# Reviewing a nanobody against a PqqD family protein

The surface under review lies on a PqqD family protein from *Lysobacter daejeonensis*, where a stretch of β-strand runs through a short loop into a helix, with another helix alongside. The binder was a 124-residue nanobody. All structures and binding outcomes described here were computed, and none was measured in an assay.

Target sequence, possibly one domain of the protein: MASNAHLSPDVRMQVTGTESVLLDLRSERYFGLNAVGTRVWQLLTANPSLQAAHQAVLQEYEVGADQLAQDMLTLVAQLAEAGLLTLDA

Starting nanobody: QVQLVESGGGLVQAGGSLRLSCAASRRTSKPKYVAWFRQAPGKEREFVAKINRTFGLTTYGDSVKGRFTISRDNAEYLVYLQMDSLKPEDTAVYYCAASDGGDDDPDLLYDLYWGQGTQVTVSS

Structure prediction before any mutation:
């Protein structure tokens, strides 16, 4: 959780209710996120710190801290593999 | 004992739509992933779509992007595959699968629980 995640400037988000669709303009692929995933993306838009996003989600949702941290790292790895963000070392 | 049951398959004309459902029996502890695969005669099983439990991240195979949508009901164990703009090459047996896997491997490399499959046939 010490890394920063830098969202791609080529991704457009459209929010429907609490959920969202991400469109990567480069690859023309789209991805969906539920409410918690949408919130994580929005938090990273404002602040690239994964630790800050983790803390914010813990305050907003009833989730376990260790499980959320593991799930967020998995999410970020998947988004990075898809080219939607990059991670600092 | 976990059982997955697909439904919603059938015969449809090209350009048409179908919606598949995947329901899990009791004792599914909210699997980390639910995915759809398909297998056409004489071909290997092909990834179609998956949805992550915690964040709802959806991903799609290249051959179906823009035409298929995977979704789930947050309060239930139902996962749907909405298939629009169907083509004859979408003809296959469609399987749902779930993983309770430990590490969250995006390639679904752990023990998967498979359904029995539902036939989708798209006529030209």
């Amino acid at each position: 959780m010490a890394s920063n995640a830098h969202l791609s400037p080529d991704v457009r988000m459209q929010v429907t209710g609490t959920e969202s669709v991400l469109l990567d303009l480069r690859s023309e692929r789209y991805f969906g996120l539920n409410a918690v995933g949408t919130r994580v993306w929005q938090l990273l838009t404002a602040n690239p710190s994964l630790q800050a996003a983790h803390q914010a989600v813990l305050q907003e949702y009833e989730v376990g801290a260790d499980q959320l941290a593991q799930d967020m790292l998995t999410l970020v790895a998947q988004l990075a593999e898809a080219g939607l963000l990059t991670l600092d070392a | 004992q976990v059982q997955l049951v697909e439904s919603g398959g059938g015969l449809v004309q090209a350009g048409g739509s179908l919606r598949l459902s995947c329901a899990a029996s009791r004792r599914t502890s909210k699997p980390k992933y639910v995915a759809w695969f398909r297998q056409a005669p004489g071909k290997e099983r092909e990834f179609v779509a998956k949805i992550n439990r915690t964040f709802g991240l959806t991903t799609y195979g290249d051959s179906v992007k823009g035409r298929f949508t995977i979704s789930r009901d947050n309060a239930e164990y139902l996962v749907y595959l909405q298939m629009d703009s169907l083509k004859p090459e979408d003809t296959a047996v469609y399987y749902c699968a779930a993983s309770d896997g430990g590490d969250d491997d995006p390639d679904l490399l752990y023990d998967l629980y498979w359904g029995q499959g539902t036939q989708v046939t798209v006529s030209s």

Residues are numbered sequentially along each chain, not by an antibody scheme. Every change was made in the binder, and each variant was compared with the parent, the best design up to that point.

## 1. R53->T

This change replaced a long, positive side chain in CDR2 with a short, neutral one. The starting design had no reliable placement on the target, so R53 had no known partners. Predicted binding was essentially unchanged. The variant also lacked a dependable pose, and the starting design remained the parent.

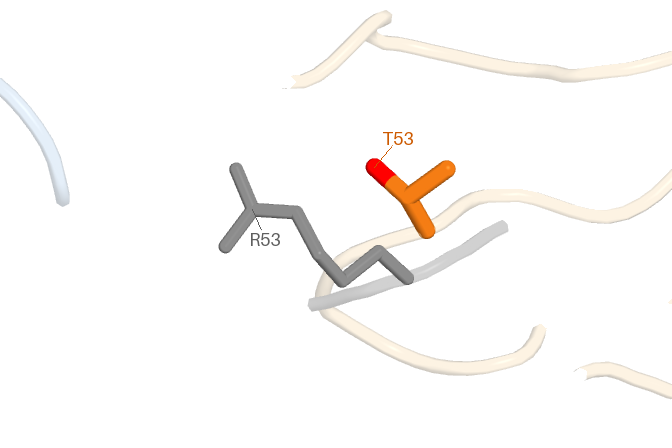
R53->T is shown with no target residue near enough to draw; in close-ups, the old side chain is gray, the new one orange and target residues blue. These views use one predicted model apiece and draw its polar contacts as dashes; the discussion ignores those that don't recur across predictions.

## 2. T58->S

Further along CDR2, T58, also without assignable contacts, lost its methyl group. The variant was predicted to bind more tightly and became the parent. It now had a credible pose, in which S58 paired backbone to backbone with target G32 and also hydrogen-bonded to that backbone through its side chain. An unbranched hydroxyl side chain probably fitted more easily against the target's strand.

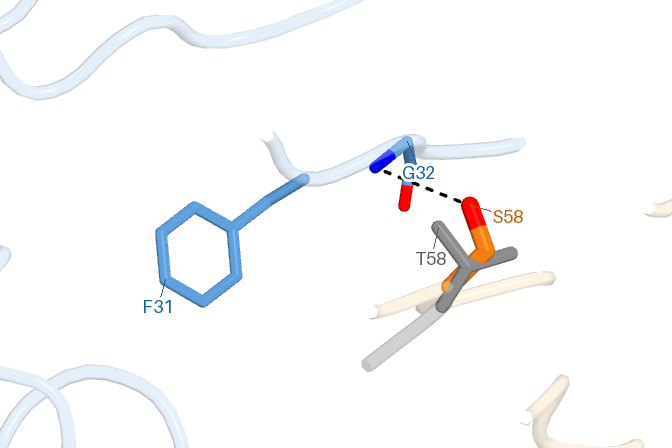
T58->S is shown with target F31 and G32.

## 3. Y33->F, G102->D and D104->F

Binder Y33, in CDR1, only grazed target Q78, while G102 and D104, in CDR3, made no lasting contact. Together the changes were expected to enhance affinity, and all were kept. F33 had no persistent partner, D102 brushed target T74, and F104 brushed target Q78. Such faint contacts did not explain the gain or single out any one change.

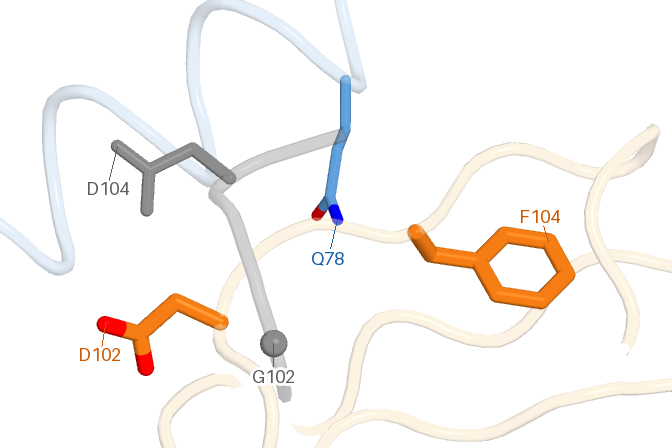
D104->F and G102->D are shown with target Q78, the old binder overlaid on the new pose.

## 4. V34->T and L108->E

Both changes made a hydrophobic position more polar, V34 in CDR1 and L108 in CDR3, neither of which held on to the target. The pair outperformed the parent in silico and was carried forward. The new residues also stayed off the target, and binder F55 lost its packing against target L68, so the contacts offered no explanation.

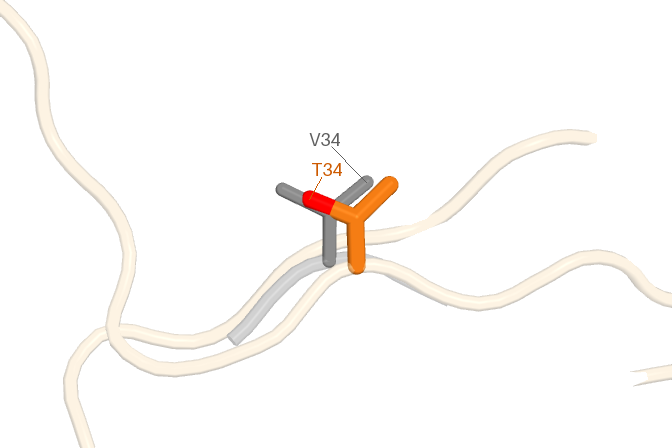
V34->T is shown with no target residue in drawing range.

## 5. L57->A

In CDR2, L57 nestled among target F31, L33, L75, Q78 and L79, between strand and helix. Trimming it to alanine was predicted to destabilize the complex severely. No trustworthy pose remained, probably because a methyl group could not fill this largely hydrophobic hollow.

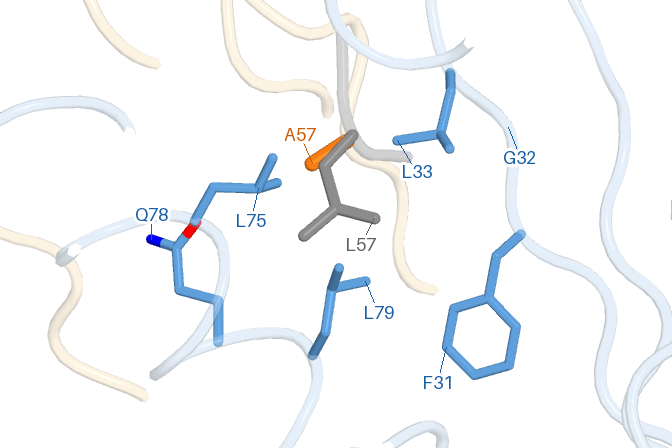
L57->A is overlaid on the earlier pose, with target F31, G32, L33, L75, Q78 and L79.

## 6. S58->R

Serine 58 of the binder, hydrogen-bonded to the backbone of target G32, became arginine. This was predicted to be very harmful. The binder lost its defined position, suggesting that a long, charged side chain could not replace a compact hydroxyl so close to the strand.

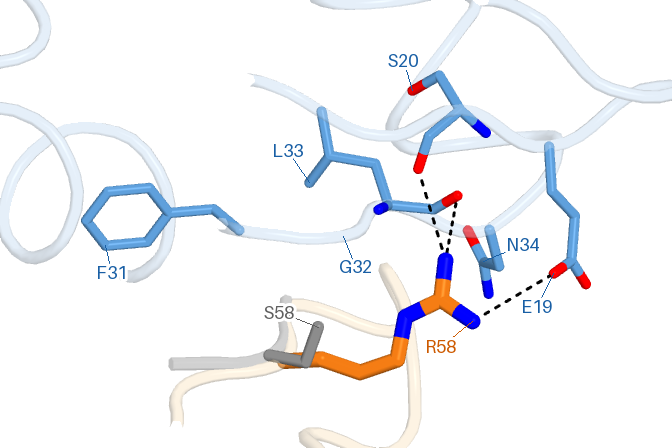
S58->R is shown with target E19, S20, F31, G32, L33 and N34.

## 7. N52->I, F55->Y and L57->Y

All three changes lay in CDR2. N52 hydrogen-bonded to target Q78, and L57 occupied the hollow beside it. F55 made a backbone hydrogen bond with target N34 and packed against target V36, G37, V40, D71, M72 and L75. The variant was predicted to bind far more weakly. It had no reliable pose; the tyrosines may have crowded these sites, but the combination isolated no cause.

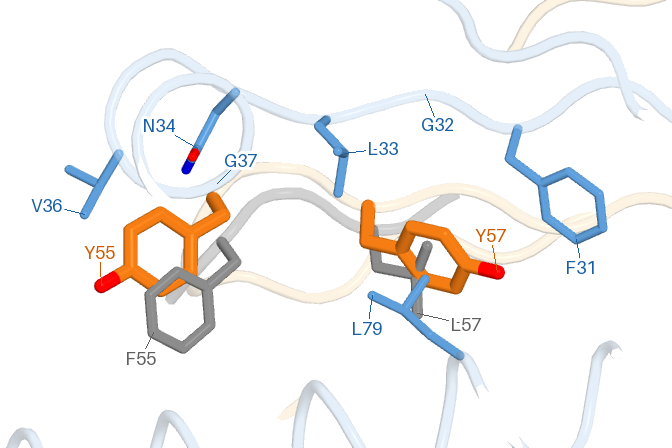
F55->Y and L57->Y are overlaid on the earlier pose, with target F31, G32, L33, N34, V36, G37 and L79.

## 8. G56->P and S58->G

In CDR2, G56 lightly touched target G32, L33 and N34, while S58 bonded to target G32. A large reduction in affinity was expected from the pair. The pose became uncertain. Proline could have distorted the loop and glycine removed the bonding hydroxyl, so either might have been responsible.

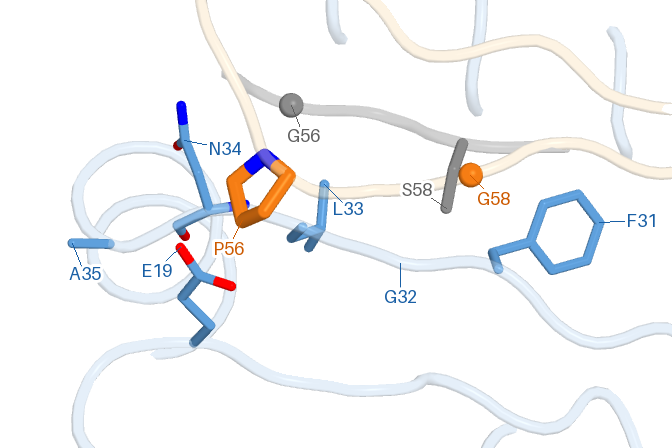
S58->G and G56->P are overlaid on the earlier pose, with target E19, F31, G32, L33, N34 and A35.

## 9. T59->W

T59, in CDR2, rested against target F31 and was enlarged to tryptophan. The variant underperformed in silico. W59 still packed there, and CDR3 gained hydrogen bonds from D103 to target Q78 and packing of F104 against target A77. However, binder T54 lost its backbone hydrogen bond to target N34. The bulky ring may have shifted the binder at the expense of CDR2's fit.

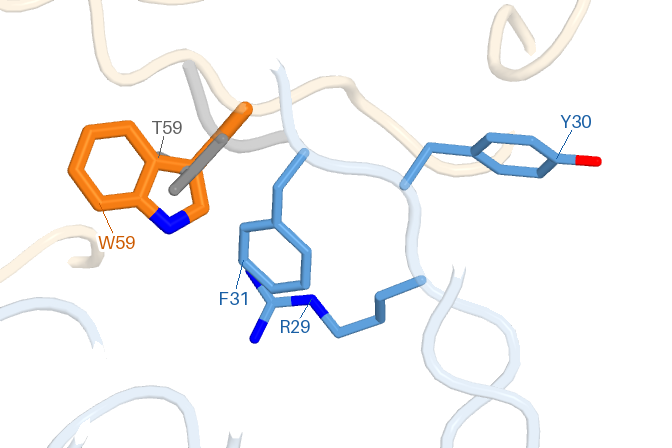
T59->W is shown with target R29, Y30 and F31.

## 10. F55->Y

Here the only change was a hydroxyl added to binder F55, whose ring sat between the target helices carrying V36 and L75. Binding was predicted to be much weaker. No dependable pose was found, suggesting that this pocket had neither room nor a partner for the hydroxyl. This change alone could have accounted for variant 7.

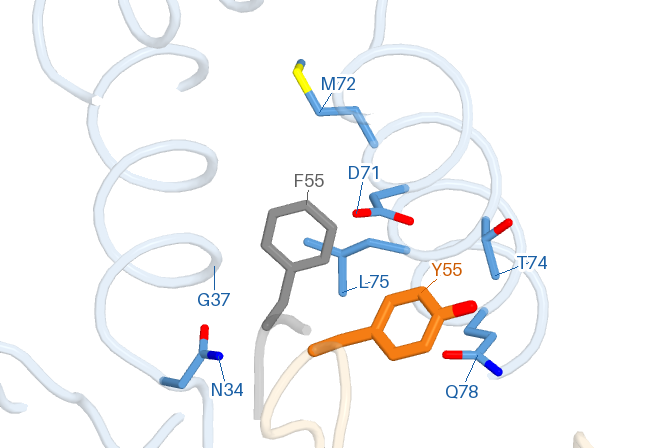
F55->Y is shown with target N34, G37, D71, M72, T74, L75 and Q78.

## 11. F55->G

Glycine removed the ring from that same helical pocket altogether. The complex was predicted to be greatly destabilized. The binder had no settled placement, even though glycine could in principle still bond to the backbone of target N34. The ring's packing therefore seemed essential.

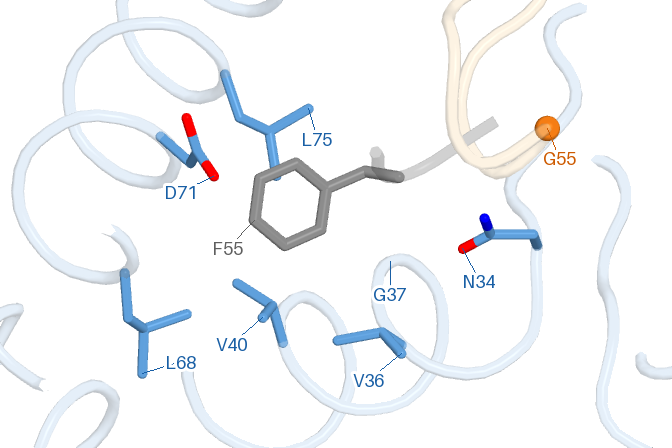
F55->G is overlaid on the earlier pose, with target N34, V36, G37, V40, L68, D71 and L75.

## 12. F55->T

Threonine offered a small, branched side chain where F55 had reached target V40 and M72. It was expected to reduce affinity sharply. Again the pose was unresolved, and threonine was probably too short and too polar. Across these substitutions, the pocket appeared to need both bulk and a nonpolar tip.

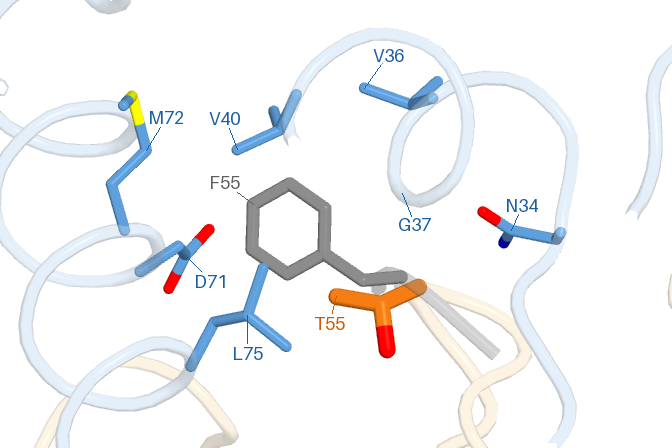
F55->T is overlaid on the earlier pose, with target N34, V36, G37, V40, D71, M72 and L75.

## 13. N52->G

This change removed the CDR2 side chain that hydrogen-bonded to target Q78. It was predicted to be helpful, and the variant became the parent. G52 made no lasting contact itself, but binder T54 gained a hydrogen bond to target D71, and F55 regained its packing against target L68. In the framework, G66 added a backbone hydrogen bond to target Y30. Extra room or flexibility may have let the loop seat better, outweighing the lost bond.

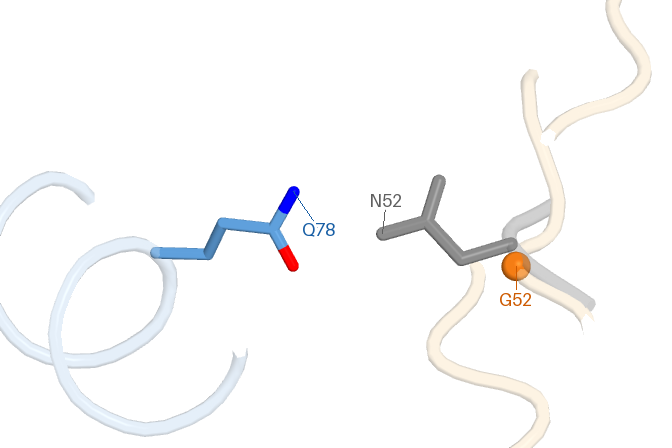
N52->G is shown with target Q78.

## 14. F55->G, G56->S and Y110->G

Binder F55 filled the helical pocket, G56 skimmed target G32 through N34, and Y110, in CDR3, had no steady partner. The variant underperformed by a wide margin in silico. Its pose was unreliable, as with F55->G alone, so little could be learned about the other two changes.

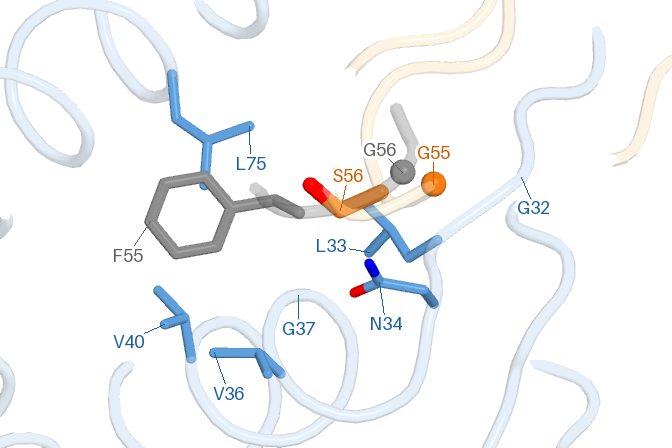
F55->G and G56->S are overlaid on the earlier pose, with target G32, L33, N34, V36, G37, V40 and L75.

## 15. K30->S and F33->A

Two CDR1 side chains were shortened: K30, which made no stable contact, and F33, which by now leaned on target Q78. The variant was predicted to bind more weakly. Neither replacement engaged the target. Binder T54 traded its hydrogen bonds to target N34 and D71 for packing against T74 and L75, and F55 lost contact with target V40. The F33 ring may have helped position CDR2, although its removal was not tested alone.

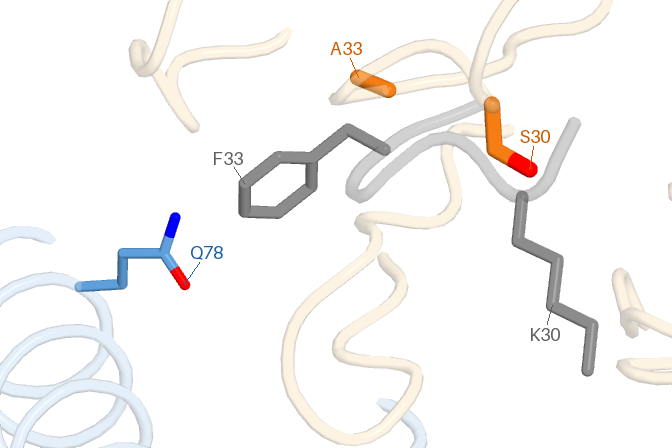
F33->A and K30->S are shown with target Q78.

## 16. D103->R

This change reversed the charge of a CDR3 residue that had no persistent target contact. It was predicted to be harmful. R103 formed a salt bridge with target E81, and binder T59 gained a hydrogen bond to the backbone of target Y30. Yet T54 and F55 exchanged and lost the same contacts as in variant 15. The peripheral salt bridge may have drawn CDR2 out of its preferred seat.

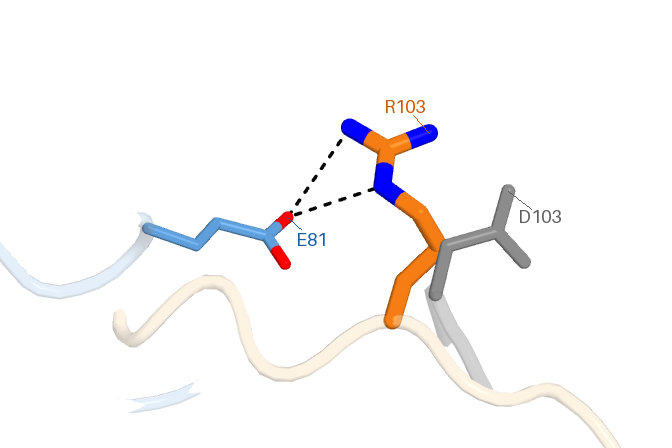
D103->R is shown with target E81, the old binder overlaid on the new pose.

## 17. L112->D

L112, in CDR3, had no steady hold on the target and was replaced with a negative charge. Affinity was expected to fall. D112 made no contact either, but the framework lost its salt bridges, from D62 to target R29 and from K65 to target E28. The backbone hydrogen bond from binder F68 to target Y30 also disappeared. The effect seemed indirect, perhaps arising from altered packing within the nanobody.

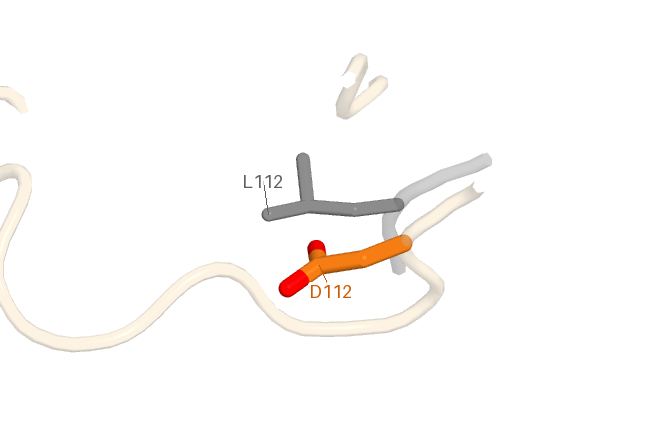
L112->D is shown with no target residue close enough to appear.

## 18. L57->P

Proline replaced the binder leucine lodged among target F31, L33, L75, Q78 and L79. A severe destabilization of the complex was predicted. No credible pose survived. Like alanine, proline probably left the hollow underfilled, and it may also have strained the backbone next to S58.

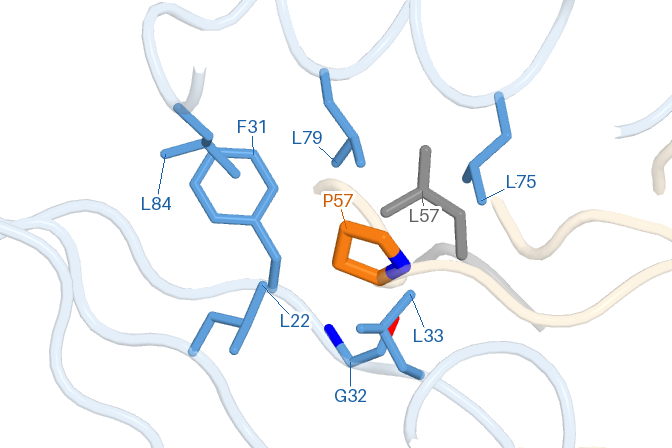
L57->P is overlaid on the earlier pose, with target L22, F31, G32, L33, L75, L79 and L84.

## The resulting design

Variant 13 was the best overall, carrying Y33->F, V34->T, N52->G, T58->S, G102->D, D104->F and L108->E. It was predicted to bind far more tightly than the starting design, with moderate confidence in the modelled interface.

Final nanobody: QVQLVESGGGLVQAGGSLRLSCAASRRTSKPKFTAWFRQAPGKEREFVAKIGRTFGLSTYGDSVKGRFTISRDNAEYLVYLQMDSLKPEDTAVYYCAASDGDDFDPDELYDLYWGQGTQVTVSS

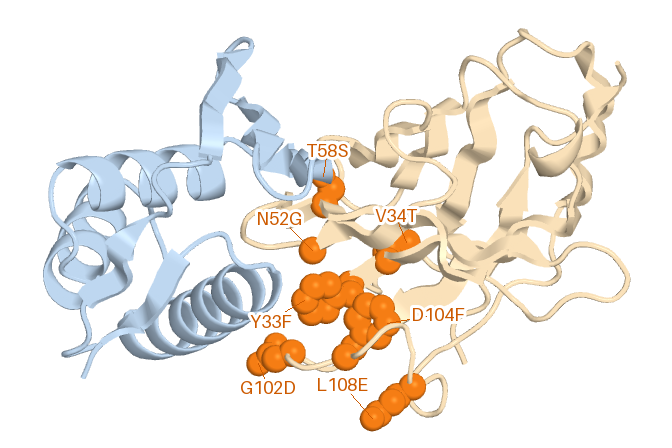
The final complex is shown with the target pale blue, the binder pale orange and side chains that differ from the start as orange spheres.

## What the predictions favored

The predictions favored an interface carried by CDR2 and the adjoining framework. Binder position 55 needed phenylalanine between the target's helices, and position 57 needed leucine's hydrophobic reach between strand and helix. Position 58 preferred a small serine bonding to target G32, and position 59 preferred threonine to tryptophan. Glycine at 52 accompanied a better-seated loop, with T54 hydrogen-bonded to target N34 and D71.

Around that core, binder F33 rested on target Q78, and Y60, G66 and F68 engaged target Y30. The acidic D62 and basic K65 complemented target R29 and E28.

The predictions argued against shrinking binder positions 55 or 57, adding a hydroxyl to F55, putting bulky residues at 58 or 59, and placing aspartate at 112. They also disfavored variants that gained peripheral contacts while T54 lost its hold on target N34.